Q: The target is a DUF86 domain-containing protein from Candidatus Marsarchaeota group 2: MSEEEFWSCYSEIEEAAHSSFEEFASSDKLLDKALEGIRGCLRVTEGEAKRLAERMGLDVNGNIIELSWVLAKARVISPKLLDDLEDVYAISQKGADRLTVYSALIRSMEVIEALWSSVRSQLNEPTHR

The starting minibinder is: RRRRRRLLPRIIRSLSEFSEESLSEFRAQGNEADLKLAFKFLAKSAGGGSREVEELYFRIIAA

Predicted starting complex, target first:
Amino acid sequence: MSEEEFWSCYSEIEEAAHSSFEEFASSDKLLDKALEGIRGCLRVTEGEAKRLAERMGLDVNGNIIELSWVLAKARVISPKLLDDLEDVYAISQKGADRLTVYSALIRSMEVIEALWSSVRSQLNEPTHR
Amino acid sequence: RRRRRRLLPRIIRSLSEFSEESLSEFRAQGNEADLKLAFKFLAKSAGGGSREVEELYFRIIAA
């Protein structure tokens, strides 16, 4: 269920990335598709990150960025991509000009997928007590 | 979640084919921080060392 939702949102980003910049820059629908895809991926991943943090007895308050740093400081996930994730999150919340959004599509997909995979991998680990 | 790297050359080419007049109009609407962020993302997607990405950046800042 959450996995299906994640990949559905991810495919919206990918579809936008298949457009030329001329098409993207002239279409409010393509821009919206890209931004909503990013938002959706982050929202679904945030839910899974909260589940993981709760299972580990960590702080579950906060957005996906705060949760990711909580998990990284606890050495549950790698911190390597979190600076880029912060930029992706800011784009999704505040927007950016069309050149910036289009230029960020591939990296956004990379960072989002890596975070999703790390959280899902940890949730699938057997619980140790 | 296929190979995102196949999309990158098309994105870079698409941006490179955008006319200098259109890039100048777009630059006038944006700000320096946004342009730097755009370049950062393209460079990171390319793994660094992409001549096309560097040339695109110089066209944008020169326009």
């Amino acid at each position: 269920m959450s996995e299906e939702e994640f990949w559905s949102c991810y495919s919206e980003i990918e579809e936008a990335a298949h457009s030329s910049f001329e098409e993207f820059a002239s279409s409010d629908k393509l821009l919206d598709k890209a931004l909503e895809g990013i938002r959706g991926c982050l929202r679904v991943t945030e839910g899974e990150a909260k589940r993981l943090a709760e299972r580990m007895g960590l702080d579950v308050n906060g957005n996906i960025i705060e949760l990711s740093w909580v998990l990284a400081k606890a050495r549950v996930i790698s911190p390597k991509l979190l600076d880029d994730l912060e930029d992706v999150y800011a784009i999704s919340q505040k927007g950016a000009d069309r050149l910036t959004v289009y230029s960020a599509l591939i990296r956004s997909m990379e960072v989002i997928e890596a975070l999703w995979s790390s959280v899902r991998s940890q949730l699938n680990e057997p619980t140790h007590r | 979640r296929r190979r995102r790297r196949r999309l990158l050359p098309r994105i870079i080419r698409s941006l490179s084919e955008f006319s200098e007049e259109s890039l100048s109009e777009f630059r006038a609407q944006g700000n320096e921080a946004d342009l730097k962020l755009a370049f950062k993302f393209l460079a990171k997607s390319a793994g660094g060392g992409s001549r096309e990405v560097e040339e695109l950046y110089f066209r944008i800042i020169a326009a």

A: Every structure and binding effect discussed here is predicted, not measured.

Q: Does lysine in place of the binder's Arg4, with glutamine in place of Ser45, improve binding?

A: No, predicted binding worsens, so the starting sequence remains the working design. Arg4 hydrogen-bonds to target Tyr10 and forms a salt bridge with Glu113, while the binder's Ser45 lies against target Ile106 and bonds to the backbone of Arg107. The variant cannot be placed reliably on the target, and neither change can be blamed alone.

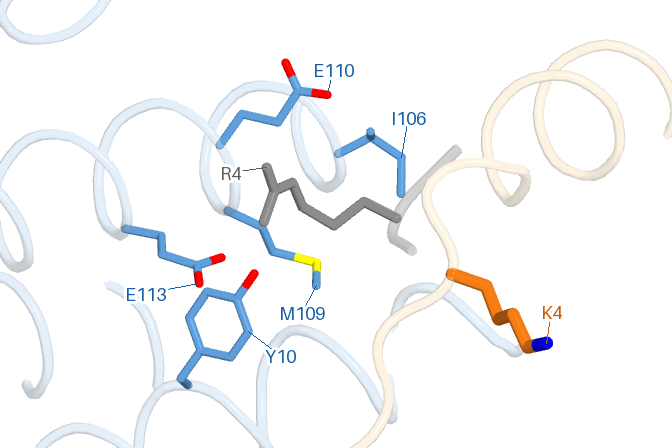
Lysine (orange) in place of Arg4 (gray), with target residues including Tyr10, Glu110 and Glu113 in blue. Only one of the repeated predictions is pictured each time, with dashes for its possible hydrogen bonds; the description keeps to bonds found in a majority of the models.

Q: Do leucine in place of Ala38 and tyrosine in place of Phe41 favor binding or disfavor it?

A: They strongly disfavor it in the prediction. Both sit in the binder's third helix, where Ala38 meets target Thr100 and Phe41 nestles among target Asp87, Val88, Ile91, Ala104 and Arg107. Extra bulk may fit poorly, but no dependable structure emerges to show it.

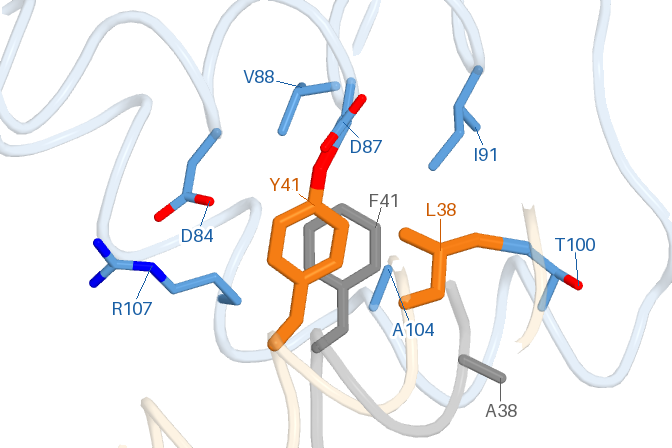
Tyrosine in place of Phe41 and leucine in place of Ala38, with target Val88, Ile91, Thr100 and Ala104.

Q: True or false: alanine in place of both Asp34 and Ser45 would favor binding.

A: True, as modelled, and this becomes the working design. Ala34 keeps the backbone hydrogen bond to target Thr100 while removing a negative charge near target Asp97. Ala45 gives up serine's hydrogen bond but rests against target Ile106 and Arg107. Reduced repulsion and better packing could each contribute.

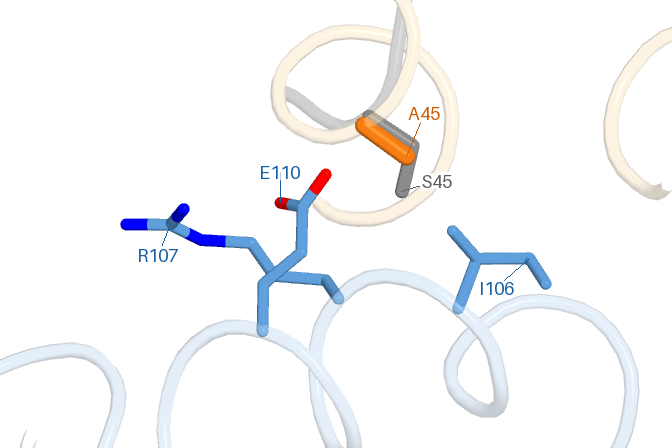
Alanine in place of Ser45, with target Ile106, Arg107 and Glu110.

Q: Tighter or looser binding with tyrosine in place of both Arg2 and Leu15?

A: Looser, by prediction. Position 2 makes no lasting contact either way. Tyr15 retains leucine's contacts with target Phe21 and Tyr102 and adds hydrogen bonds to Leu99 and Ser103. Those gains do not explain the setback, though burying a larger, more polar group may carry a cost.

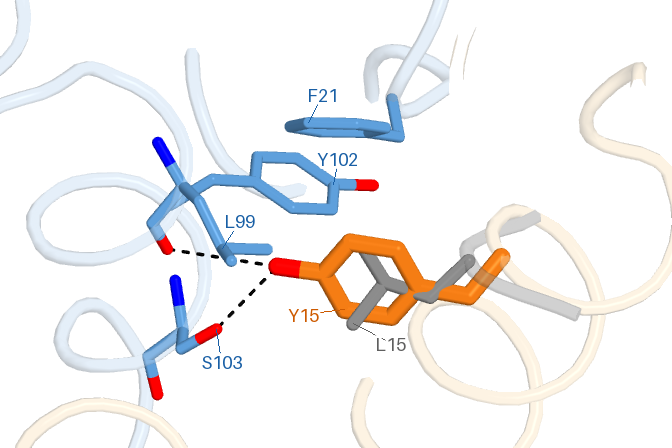
Tyrosine in place of Leu15, with target Phe21, Leu99, Tyr102 and Ser103.

Q: Does threonine in place of Ala38, with glutamate in place of Ala45, improve binding?

A: No, computed binding is far worse. Ala38 only grazes target Leu99, Thr100 and Ser103, and Ala45 sits against target Ile106 and Arg107. Larger polar groups might keep the helix from settling there, but the variant's placement is too uncertain to tell.

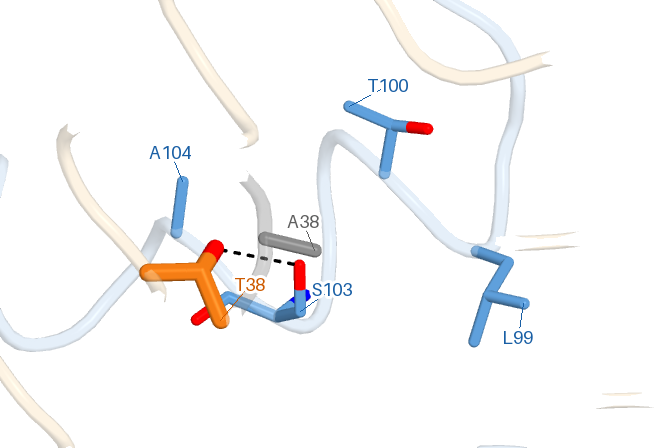
Threonine in place of Ala38, with target Leu99, Thr100 and Ser103.

Q: Does leucine in place of Phe18 favor binding or disfavor it?

A: It favors predicted binding and joins the working design. Either side chain at this loop position touches target Phe21, so an aromatic ring seems unnecessary. Leucine may fit more comfortably, although the contacts reveal no clear reason.

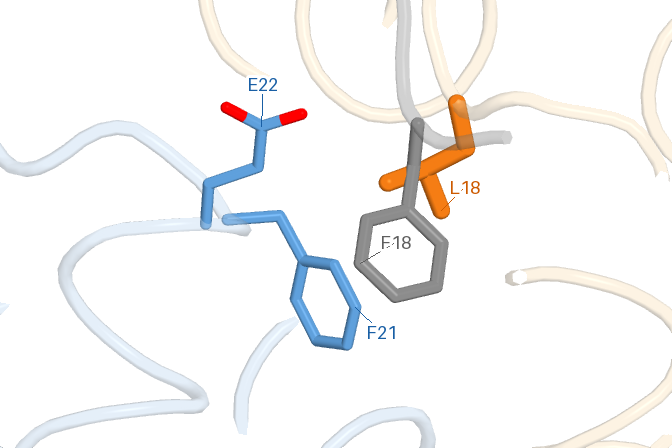
Leucine in place of Phe18, with target Phe21 and Glu22.

Q: True or false: serine in place of Arg1, with lysine in place of Ile11, would favor binding.

A: False; modelled binding falls sharply. Ser1 loses arginine's contact with target Trp7. In the first helix, Lys11 still meets target Tyr102 and Ile106 and adds hydrogen bonds to Ala17, Ser19 and Tyr102. These may not repay the cost of putting a charge on a hydrophobic patch, though either change could matter.

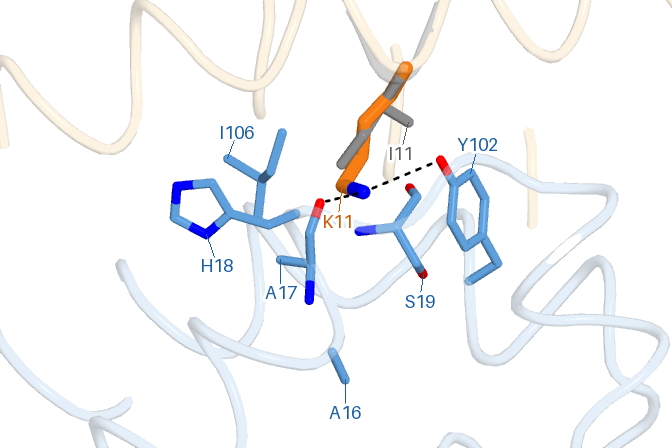
Lysine in place of Ile11, with target Ala17, Ser19, Tyr102 and Ile106.

Q: Tighter or looser with just leucine in place of Ile11?

A: Neither, really, in the prediction, so Ile11 stays. Leucine covers the same target residues, Tyr102 and Ile106, suggesting that this patch accepts either shape of a medium-sized hydrophobic side chain.

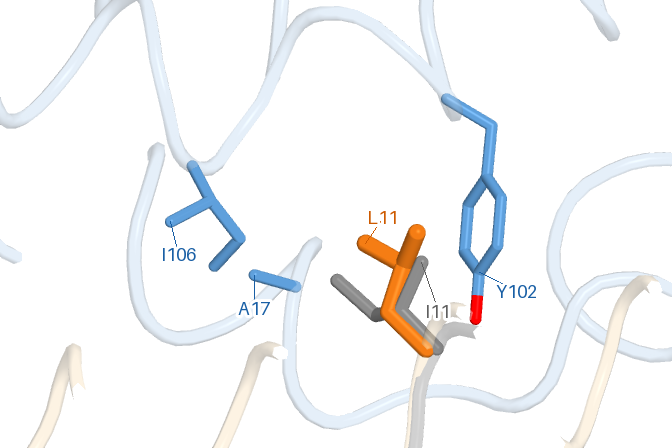
Leucine in place of Ile11, with target Ala17, Tyr102 and Ile106.

Q: Does isoleucine in place of Phe41 improve binding?

A: No, it is expected to weaken binding. Isoleucine still touches target Asp87, Ala104 and Arg107 but no longer reaches Val88 or Ile91. Nearby contacts shift too, and the binder's Lys40 loses its salt bridge to target Asp84. Hydrophobicity without the ring's reach appears insufficient.

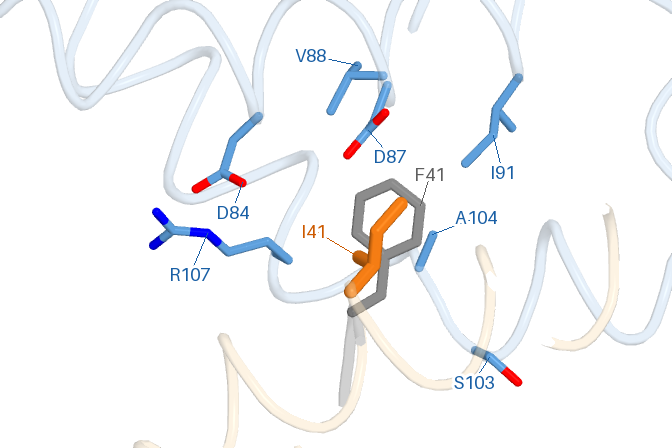
Isoleucine in place of Phe41, with target Asp87, Val88, Ile91 and Ala104.

Q: Do glutamate in place of Ala34 and proline in place of Arg51 favor binding or disfavor it?

A: Neither, it seems from the prediction, and they are not kept. Glu34 gains a hydrogen bond to the backbone of target Asp97 but brings negative charge near that residue again, so the effects may cancel. Position 51, in the fourth helix, has no stable target contact before or after.

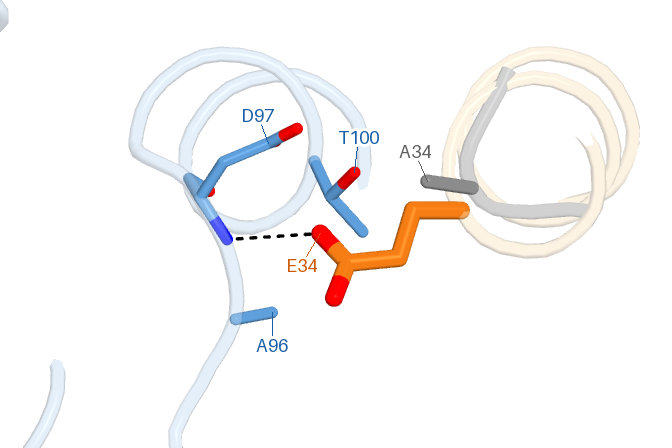
Glutamate in place of Ala34, with target Ala96, Asp97 and Thr100.

Q: True or false: arginine in place of Phe41 would favor binding.

A: False; it is predicted to disfavor binding. Arginine forms a salt bridge with target Asp87 but loses the ring's contacts with Val88 and Ile91. The charge pair apparently cannot replace that hydrophobic packing.

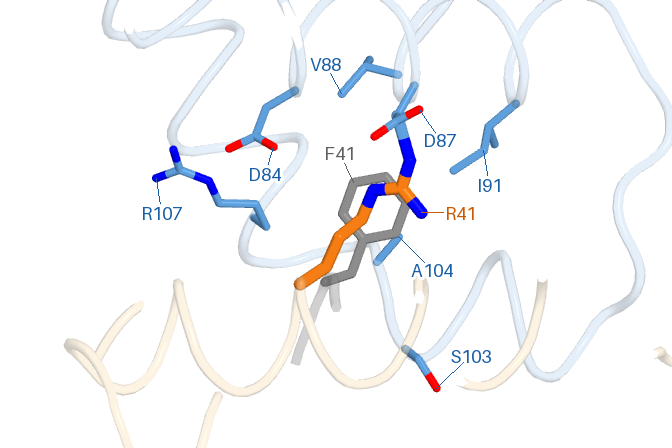
Arginine in place of Phe41, with target Asp87, Val88, Ile91 and Arg107.

Q: Tighter or looser with isoleucine in place of Phe26?

A: Tighter, as computed, and the change is carried forward. This second-helix position leans on target Phe21 with either side chain. The contacts leave the gain unexplained, but as at binder position 18, a smaller aliphatic group seems to suit that target ring.

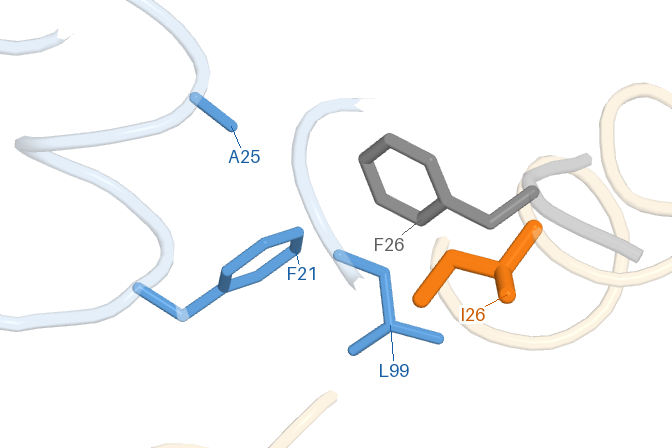
Isoleucine in place of Phe26, with target Phe21, Ala25 and Leu99.

Q: Does isoleucine in place of Arg1, with valine in place of Leu15, improve binding?

A: No, modelled binding gets worse. Ile1 loses arginine's contact with target Trp7 and its salt bridge to Glu113. The shorter Val15 touches target Leu99 and Tyr102 but lets go of Phe21. Losses at either position could be responsible.

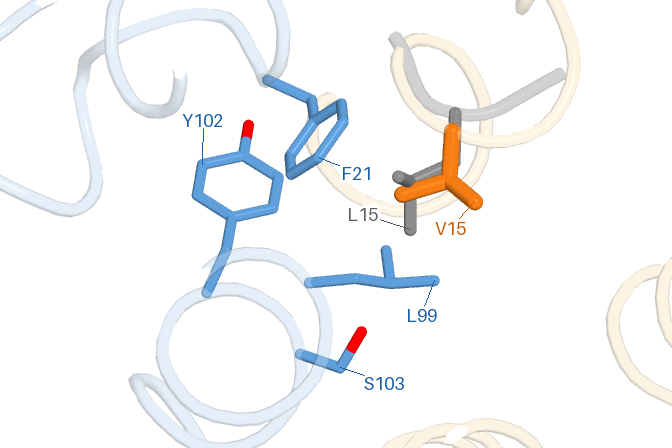
Valine in place of Leu15, with target Phe21, Leu99 and Tyr102.

Q: Do phenylalanine in place of Ile11 and leucine in place of Phe41 favor binding or disfavor it?

A: They disfavor it heavily, by prediction. Phe11 spreads over more of the target, but the binder's Leu7 loses contact with target Ile106, perhaps through crowding. Leu41 picks up target Asp84 while missing Val88 and Ile91. Both changes may share the blame.

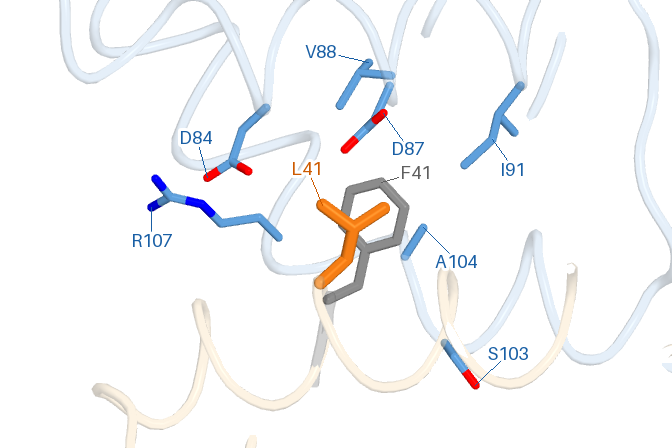
Leucine in place of Phe41, with target Asp84, Val88 and Ile91.

Q: True or false: valine in place of Leu23, with methionine in place of Leu42, would favor binding.

A: False; predicted binding is much weaker. Position 23 has no persistent target contact, and Met42 meets target Ser103 just as leucine does. The modest contact shifts nearby do not explain so large a drop. Valine might destabilize the second helix, since it forms helices less readily than leucine.

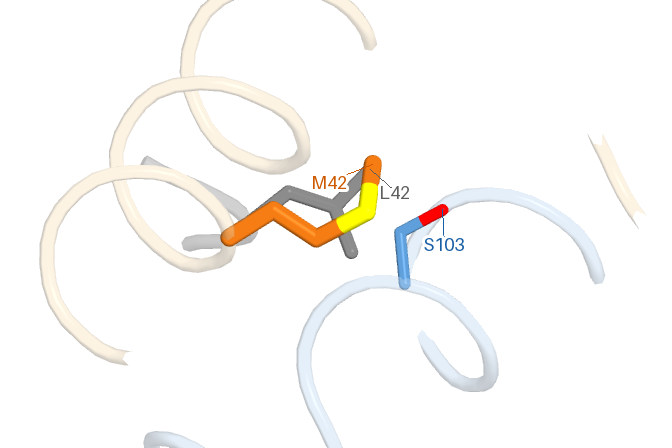
Methionine in place of Leu42, with target Ser103.

Q: Tighter or looser with histidine in place of Ala34 and glutamate in place of Phe41?

A: Far looser, as modelled. His34 keeps the backbone bond to target Thr100 and adds contact with Asp97. Glu41 loses target Val88 and Ile91 and puts a negative charge beside Asp87. Lost packing plus repulsion is a plausible cause, though histidine's share is unknown.

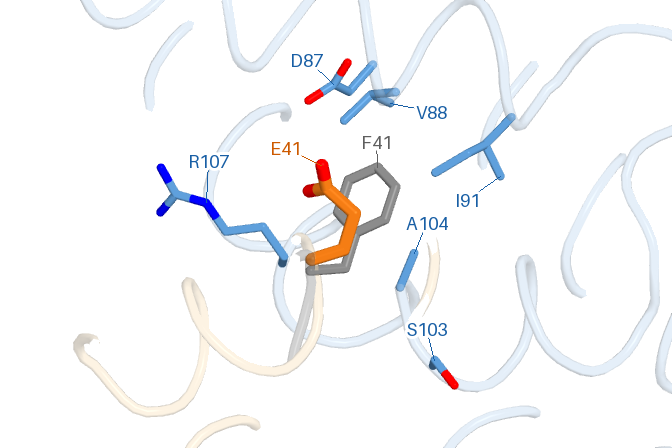
Glutamate in place of Phe41, with target Asp87, Val88, Ile91 and Arg107.

Q: Does alanine in place of Pro9, with methionine in place of Phe39, improve binding?

A: Yes, predicted binding improves, and both enter the working design. Neither original residue steadily touches the target, nor does Ala9, and Met39 only brushes target Ser103. The binder's Arg10 regains a hydrogen bond to the backbone of target His18. Removing proline may steady the first helix, but that change is not tested alone.

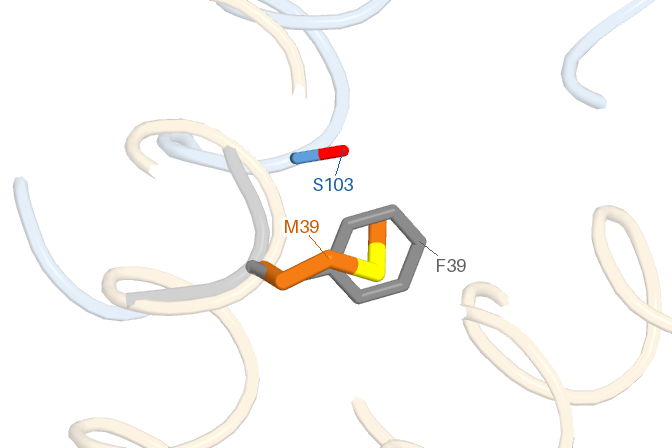
Methionine in place of Phe39, with target Ser103.

Q: Do valine in place of Gly30 and glutamate in place of Lys36 favor binding or disfavor it?

A: They favor it in the prediction, and both are kept. Val30 reaches from a loop to target Asp97 and Leu99, where glycine has no firm contact, although the binder's Leu15 stops touching target Leu99. Position 36 has no consistent target partner either way. The new packing may help, but an indirect effect of Glu36 remains possible.

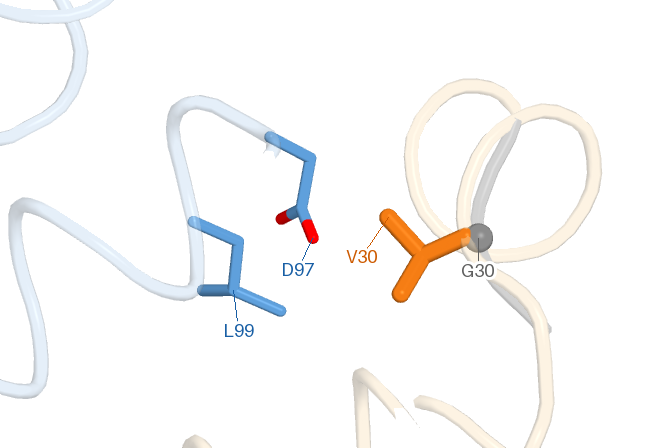
Valine in place of Gly30, with target Asp97 and Leu99.

Q: Which design comes out best overall?

A: That last variant, which has a confidently modelled interface and is predicted to bind far better than the start. It carries Ala9, Leu18, Ile26, Val30, Ala34, Glu36, Met39 and Ala45, and its sequence is: RRRRRRLLARIIRSLSELSEESLSEIRAQVNEAALELAMKFLAKAAGGGSREVEELYFRIIAA

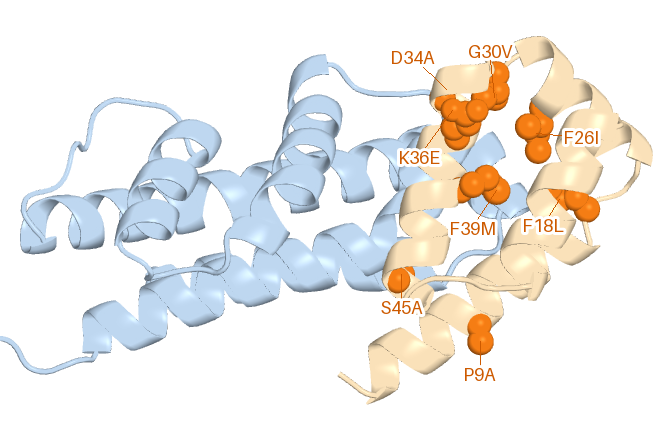
The whole final complex, with the target pale blue, the binder pale orange and side chains that differ from the start as orange spheres.

Q: What does this target want from a binder?

A: The predictions favor fitted hydrophobic contacts bordered by complementary charges. The clearest preference is phenylalanine at binder position 41, reaching target Val88 and Ile91. Medium aliphatic side chains suit the stretch across target Phe21, Tyr102 and Ile106: isoleucine or leucine at binder position 11, leucine at 15 and 18, and isoleucine at 26. Alanine at 34, 38 and 45, valine at 30 and a first helix without proline also look favorable, though that evidence comes from paired changes.

Around these, the binder's Arg3 and Arg4 pair with target Glu14 and Glu113, while its Lys40 and Lys44 meet target Asp83, Asp84 and Asp87. The predictions argue against shortening or charging binder position 41 and, less certainly, against charge or a bulky ring at 11 and larger groups at 38 and 45. They give little reason to trade well-fitted hydrophobic packing for an extra hydrogen bond or salt bridge.